A leucine sits on a helix of our target with an arginine right beside it, a greasy side chain next to a charged one, and that pairing sets the character of the site. The target is a STAS/SEC14 domain-containing protein from Lewinella sp. W8, and its partner is a helical minibinder of 67 residues. All the structures and effects we discuss come from a prediction model, and real binding may differ.

Here is the target: MIMLTILQADFRCIHYRVAGKVGSADIDLLFQTINPLYQRHGEVNLLSEVPRFRGYASLWAMIKVLRNEPTLLWKAHKYALVTDDQRLQRLFSLAARLLPRPAVKVFSLQQLNAAKNWLTSN

And here is the starting binder: DDDDDEEALIRLLAEEGNEDYADEYLDRFERVVERLRERLEEEEESVERVVARFAALFSRILFKLSQ

Here is the predicted structure of the unmutated complex.
């Protein structure tokens, strides 16, 4: 069952939602959406809405993200994580502190519109 | 030693059924991240190598947090 849904993909912004366990097919769908927009515009903005994250279906699915698309971090210009999971918030905030790219910002589920505004701001 | 937190984190991540250690994973990872920042800032390590080390640990921690 696919637990990653592409809710909106326009210009260079992709809103996707993760509600459950992420499988290899979910990762394929995400990159199949990202890559054409990146090729066309040189960068993409990502809104990752995560109301329920129940992990990866396998360690291989997670490794697939890191090895088959090793430049994902360089393809994204802004990355917004929208979740109430405090451990995910803490983990992704460390990415914001270390990585020169993308700009990473973390929001609660009630702050979805603020995340959208941040992704479209100057 | 400089890599003690990273080695301890790797050992903790290799153990099964350790969801009770989530705060320790994050605490140790935070210290590893600070050291990677320092090495980047002092130009002791390339951006590519720092990102690779970060991504490997990040993904393993993310997996553990989901259990």
């Amino acid at each position: 069952m696919i637990m990653l849904t592409i809710l909106q993909a326009d210009f260079r912004c992709i809103h996707y939602r993760v509600a459950g366990k992420v499988g290899s097919a979910d990762i394929d769908l995400l990159f199949q959406t990202i890559n054409p927009l990146y090729q066309r515009h040189g960068e993409v903005n990502l809104l990752s809405e995560v109301p329920r994250f129940r992990g990866y279906a396998s360690l291989w699915a997670m490794i697939k993200v890191l090895r088959n698309e090793p430049t994902l971090l360089w393809k994204a210009h802004k990355y917004a994580l929208v979740t109430d999971d405090q451990r995910l918030q803490r983990l992704f905030s460390l990415a914001a502190r270390l990585l020169p790219r993308p700009a990473v910002k973390v929001f609660s589920l009630q702050q979805l519109n603020a995340a959208k505004n941040w992704l479209t701001s100057n | 030693d400089d890599d003690d937190d990273e080695e301890a984190l790797i050992r903790l991540l290799a153990e099964e059924g350790n969801e009770d250690y989530a705060d320790e994973y994050l605490d140790r990872f935070e210290r590893v991240v600070e050291r990677l920042r320092e090495r980047l800032e002092e130009e002791e390590e390339s951006v590519e190598r720092v990102v690779a080390r970060f991504a490997a640990l990040f993904s393993r921690i993310l997996f553990k947090l989901s259990q």

That leucine is the target's L91. With F92, L94, A95, L98 and L99 it forms a hydrophobic strip, edged by R87, R90 and R97. The binder's second helix runs along the arginine edge, while its third covers the strip and reaches toward the target's F53, Y56, M62 and L66. At each step we alter the binder and compare it with the reference, the best design so far.

We begin with I61V, and the predicted effect is neutral. The binder's isoleucine rests against the target's L91, and valine, one carbon smaller, still reaches it. That carbon appears dispensable, but the starting design remains the reference.

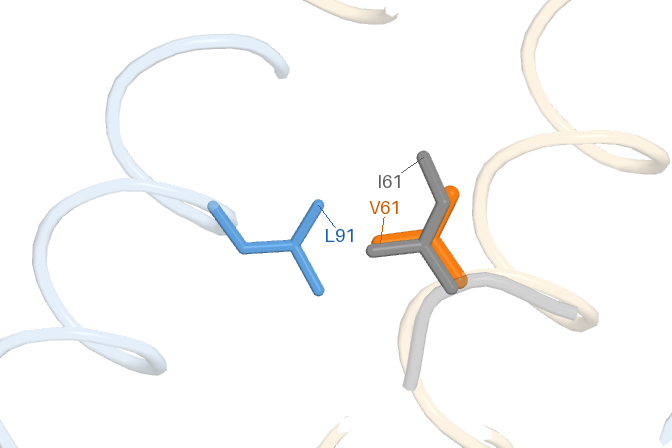
I61V beside the target's L91, with the old side chain in gray, the new one in orange and target residues in blue. Each close-up shows one of several predicted models, with close polar atoms joined by dashes; a bond that most other predictions lack is treated as absent in the text.

The next step is L62E, and its predicted effect is strongly negative. The binder's leucine nestles among the target's F53, Y56 and L91; with glutamate, the model finds no convincing way to dock the binder. A likely reason is the cost of pulling a carboxylate out of water into such oily surroundings.

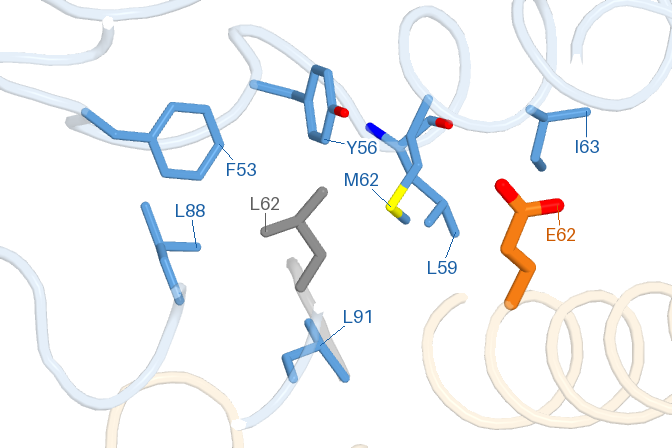
L62E overlaid on the earlier pose, among target residues including F53, Y56 and L91.

With A55R, the prediction is sharply negative. The binder's alanine has no lasting contact with the target, yet arginine leaves the complex without a reliable pose. There is no lost contact to blame, though a long, charged side chain may be hard to accommodate here.

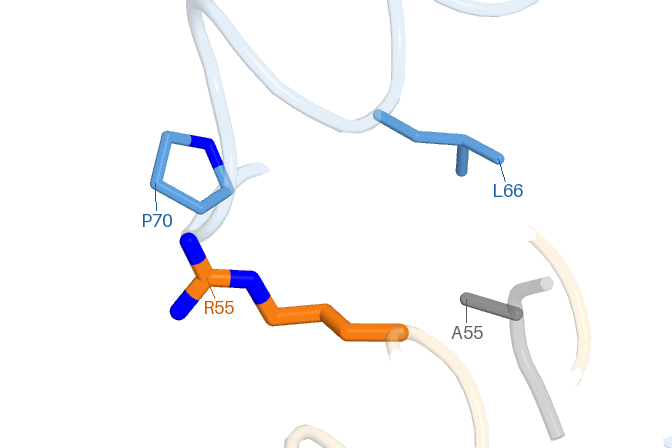
A55R placed on the earlier pose, near the target's L66 and P70.

Now take F29W/E30V, which has a large negative predicted effect. In the reference, the binder's F29 lies against the target's L91 and L94, and its E30 forms salt bridges with R90 and R97. The variant cannot be placed with confidence. Tryptophan may crowd the leucines, and valine cannot pair with arginine, but we cannot separate these causes.

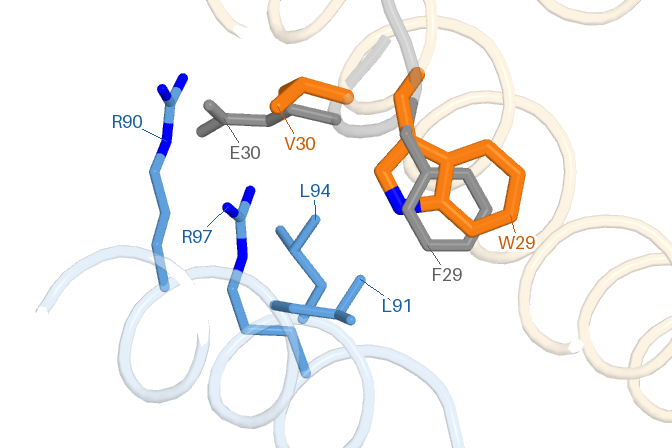
F29W/E30V superimposed on the earlier pose, with the target's R90, L91, L94 and R97.

S66T makes no appreciable difference to the prediction. The binder's serine touches the target's loop at F53 and G55. Threonine keeps that hold, adds R54 and hydrogen-bonds to the G55 backbone. An extra hydrogen bond need not be a net gain, perhaps because water already satisfies both partners. We keep the serine.

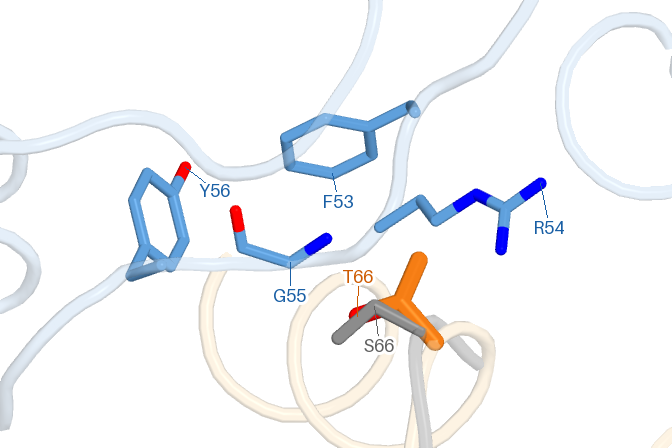
S66T beside the target's F53, R54, G55 and Y56.

For A55L, the predicted effect is positive. Where alanine made no steady contact, the binder's leucine reaches the target's E69 and L73. Elsewhere, the backbone of binder L65 gains a hydrogen bond to the target's R87. Set against the arginine result, this suggests that position 55 has room for a moderately large, nonpolar side chain. This design becomes the reference.

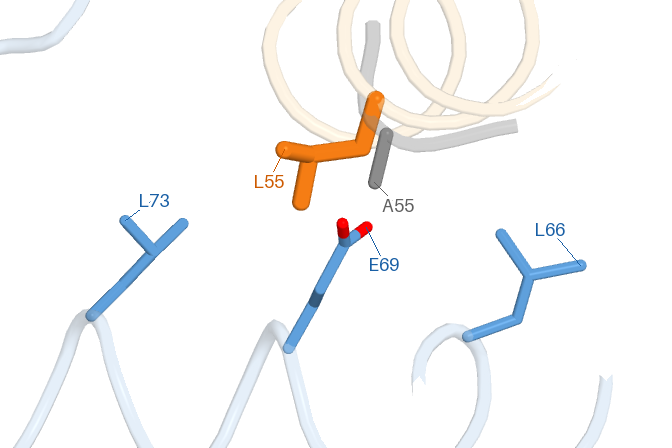
A55L with the target's L66, E69 and L73.

E19A comes out neutral in the prediction. The binder's glutamate has no regular partner on the target, and alanine only grazes R87. The backbone hydrogen bond from binder L65 disappears without evident cost, so it probably matters little. The reference stands.

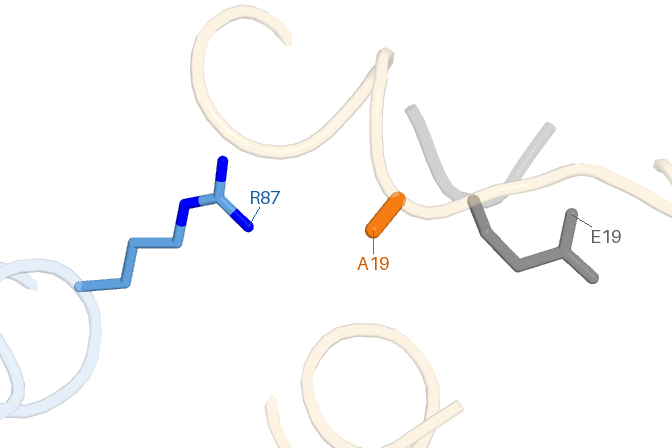
E19A near the target's R87.

We turn to R37M/F54L/I61R, where the predicted effect is heavily negative. In the reference, the binder's R37 leans on the target's L98, its F54 spans L94, A95, L98 and L99, and its I61 meets L91. No trustworthy pose survives. A charge beside L91 and the loss of a broad aromatic ring are both plausible causes, and this step does not isolate either.

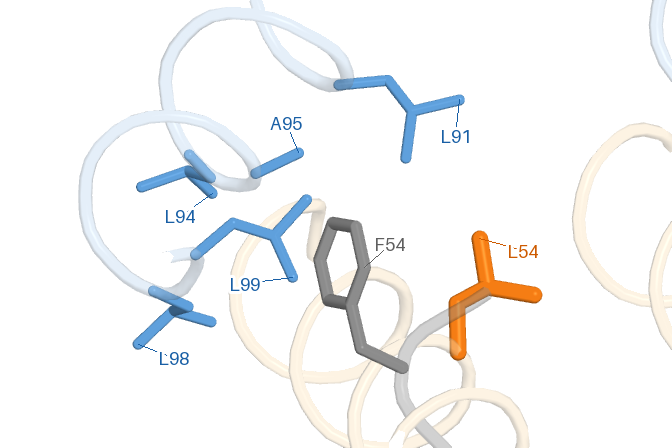
The F54L substitution with the target's L91, L94, A95, L98 and L99.

L40E also has a strongly negative predicted effect. The binder's leucine merely brushes the target's L98, and glutamate makes no stable contact. Farther away, the third helix readjusts: binder L55 trades the target's E69 for L66, while binder S59 and F63 let go of L66 and M62. The leucine may help hold the binder's own helices together, since its direct contact hardly explains so large a loss.

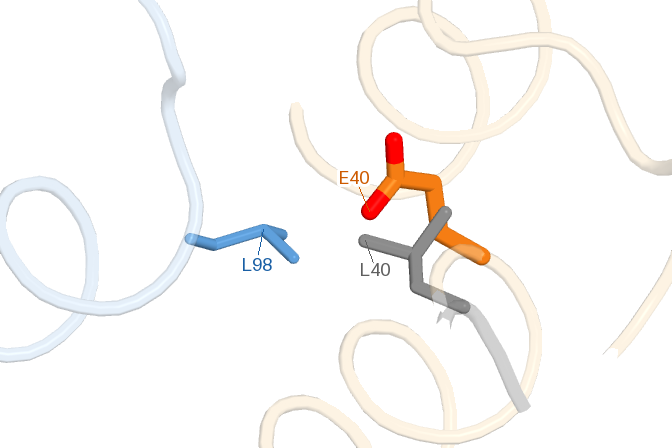
L40E near the target's L98.

The predicted effect of F54K/F58Y is very negative. Both binder phenylalanines cover the hydrophobic strip, F54 around the target's A95 and L98, and F58 on L91 and F92. With a charge at one position and a hydroxyl at the other, docking becomes uncertain. Burying polar groups is the likely problem, though the share of each is unknown.

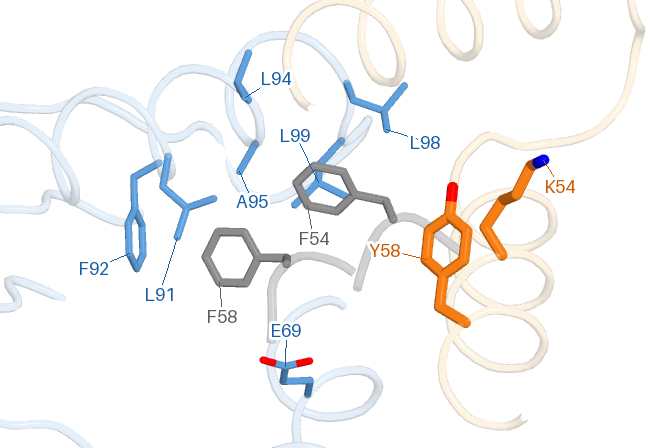
F54K/F58Y laid over the earlier pose, with target residues including L91, F92, A95 and L98.

L26Q gives a large negative effect in the model. The binder's leucine fits against the target's R87, R90 and L91; remember that an arginine has a hydrocarbon stem as well as a charged tip. Glutamine holds none of them, and the binder shifts. Its D27 and E30 lose their salt bridges to R90, and its F29 leaves L91. A new salt bridge from binder E16 to the target's R87 does not compensate. The leucine seems to keep this helix in register.

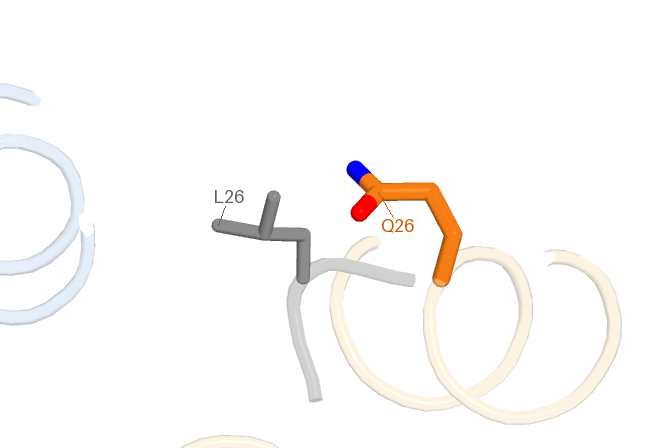
L26Q with the old binder overlaid on the new pose, where no target residue is close enough to draw.

Consider F54Y by itself: the predicted effect is negative. The binder's tyrosine retains the target's A95, L98 and L99 and hydrogen-bonds to the A95 backbone, but no longer touches L94. Presumably that bond does not repay the cost of fitting a hydroxyl into a nonpolar patch. Phenylalanine stays.

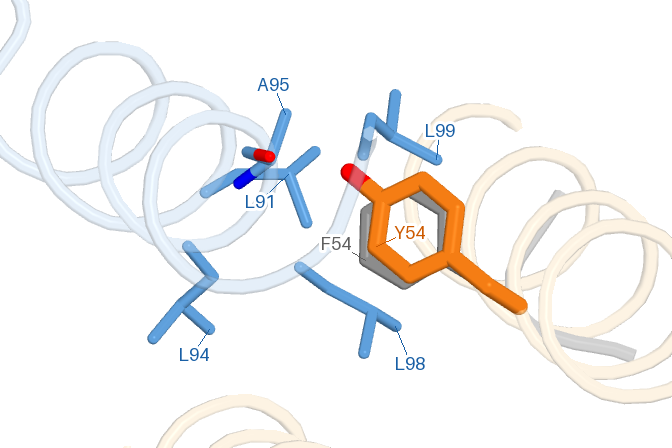
F54Y against the target's L91, L94, A95, L98 and L99.

With F54M/F63D, the model predicts a positive effect. The binder's methionine keeps the target's A95, L98 and L99 while giving up L94. Its aspartate abandons the phenylalanine's contact with the target's M62 and only skims Y56. On the second helix, binder D23 gains a salt bridge to the target's R87, and binder V33 reaches R97. Flexible methionine may let the helices settle better, but the credit belongs to the pair, and we carry both into the new reference.

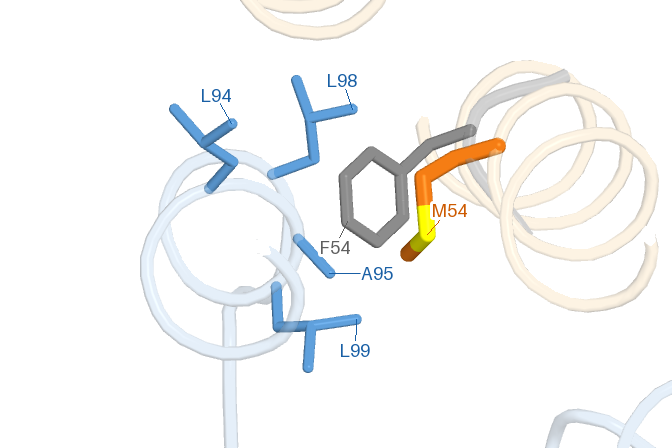
The F54M substitution with the target's L94, A95, L98 and L99.

Next comes L26E/V50I, with a severely negative predicted effect. Binder position 26 loses the target's R87, R90 and L91, and position 50 loses L98. The pose slides, breaking the salt bridges of binder D23 and D27. You might expect glutamate to suit the nearby arginines, yet the result resembles L26Q. That points to a need for nonpolar packing at 26, although V50I may contribute.

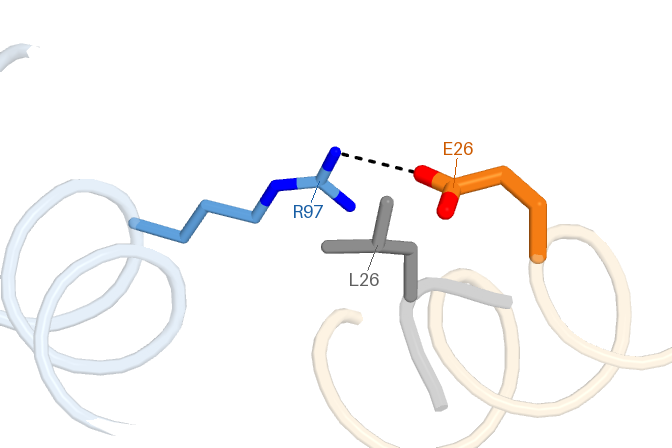
The L26E substitution and the target's R97, with the old binder superimposed on the new pose.

M54L has a negative predicted effect. The binder's leucine touches the same target residues as methionine, A95, L98 and L99, while binder V47 loses touch with the target's P100. These contacts explain little. Perhaps branched leucine fits this patch less well than a supple chain or a flat ring. We keep methionine.

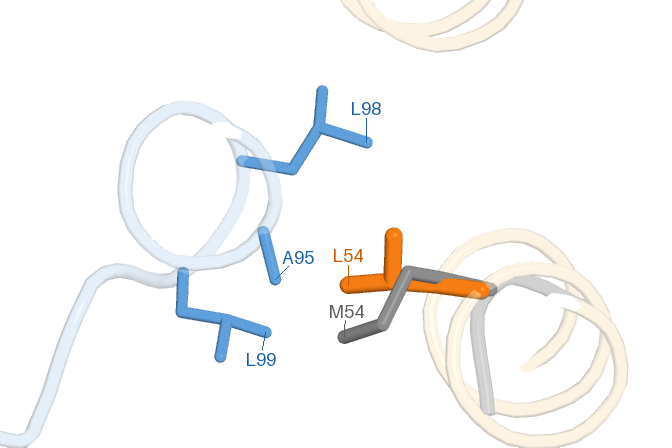
M54L against the target's A95, L98 and L99.

For D2S/E38R, the predicted effect is negligible. Neither binder position engages the target before or after, although binder L65 picks up a contact with the target's L91. Charge at these outlying positions seems to matter little, and the reference is unchanged.

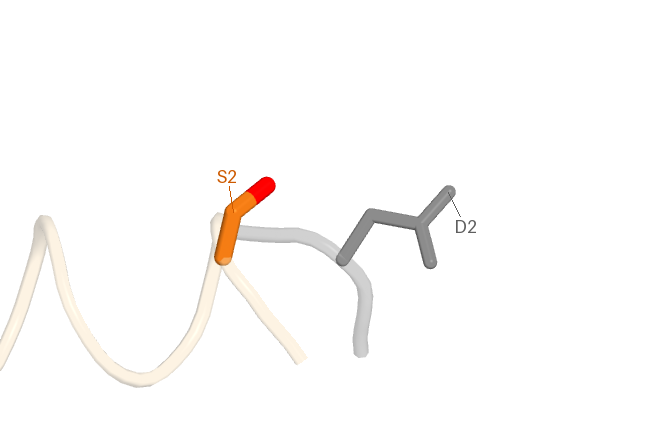
The D2S substitution with the old binder placed on the new pose and no target residue near enough to show.

D27H/R37P/I61S is strongly negative in its predicted effect. In the reference, the binder's D27 pairs with the target's R90, its R37 lightly touches R97 and L98, and its I61 rests on L91. The variant has no dependable pose. It removes an acid, puts a helix-breaking proline in the second helix and swaps a hydrophobic side chain for a small polar one; any of these could be responsible.

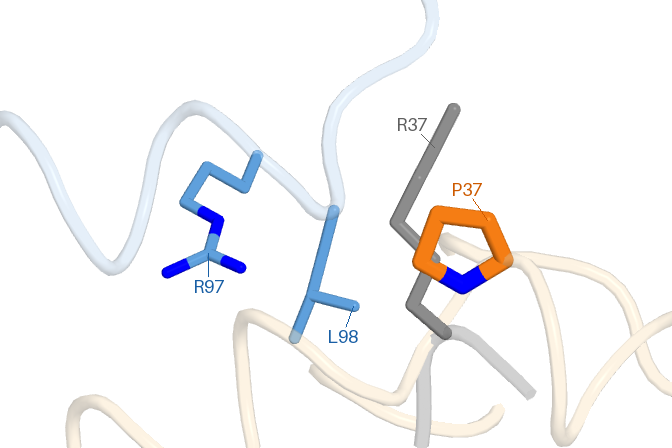
The R37P substitution overlaid on the earlier pose, near the target's R97 and L98.

Now V47R/S59H/L65M, for which the predicted effect is positive. The binder's R47 keeps valine's contact with the target's P100 and adds a hydrogen bond to the L98 backbone. Binder S59 has no steady partner in the reference, whereas histidine lies against the target's M62, V65, L66 and E69 and hydrogen-bonds to Y56 and E69. Binder M65 stays on R87, as leucine did. Nearby, binder D63 now bonds to the target's Y56 backbone and touches M62. Histidine makes the most visible change, plausibly by combining packing with polar contacts, but no variant tests it alone. All three substitutions are kept.

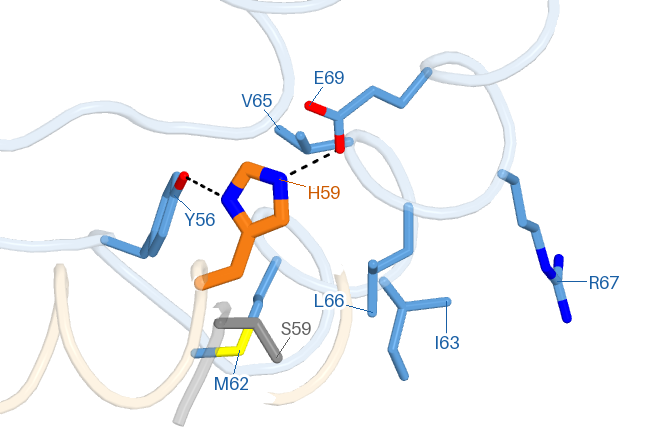
The S59H substitution among target residues including Y56, M62, V65, L66 and E69.

This is the best design of the run. It carries V47R/F54M/A55L/S59H/F63D/L65M, is predicted to be far better than the start, and has a confidently modelled interface.

Its sequence is: DDDDDEEALIRLLAEEGNEDYADEYLDRFERVVERLRERLEEEEESRERVVARMLALFHRILDKMSQ

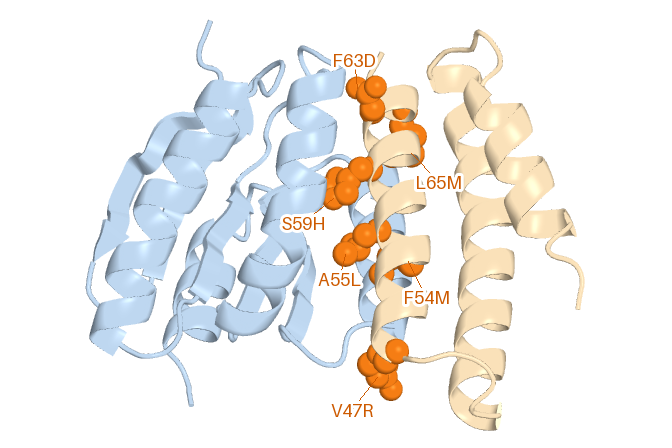
The final complex, with the target in pale blue, the binder in pale orange and the side chains that differ from the start as orange spheres.

So what does this target want? Above all, the predictions favor nonpolar cover for its hydrophobic strip. Around the target's L91, that means leucine at binder positions 26 and 62, phenylalanine at 29 and 58, and isoleucine or valine at 61. Over the target's A95, L98 and L99, binder position 54 does best with methionine or phenylalanine. Leucine suits binder position 55, facing the target's E69, and is worth keeping at 40.

Around that core, the favored design sets acids at binder positions 23, 27 and 30 against the target's R87, R90 and R97. It also places histidine at 59 and aspartate at 63 near the target's Y56, and arginine at 47 by the L98 backbone, though these were only tested in combinations.

The predictions argue against glutamate at binder positions 26, 40 and 62, glutamine at 26, arginine at 55, and tyrosine or leucine at 54. Proline within a helix deserves caution too. Polar contacts belong at the rim of this site, and a new hydrogen bond is a poor reason to disturb the packing at its center.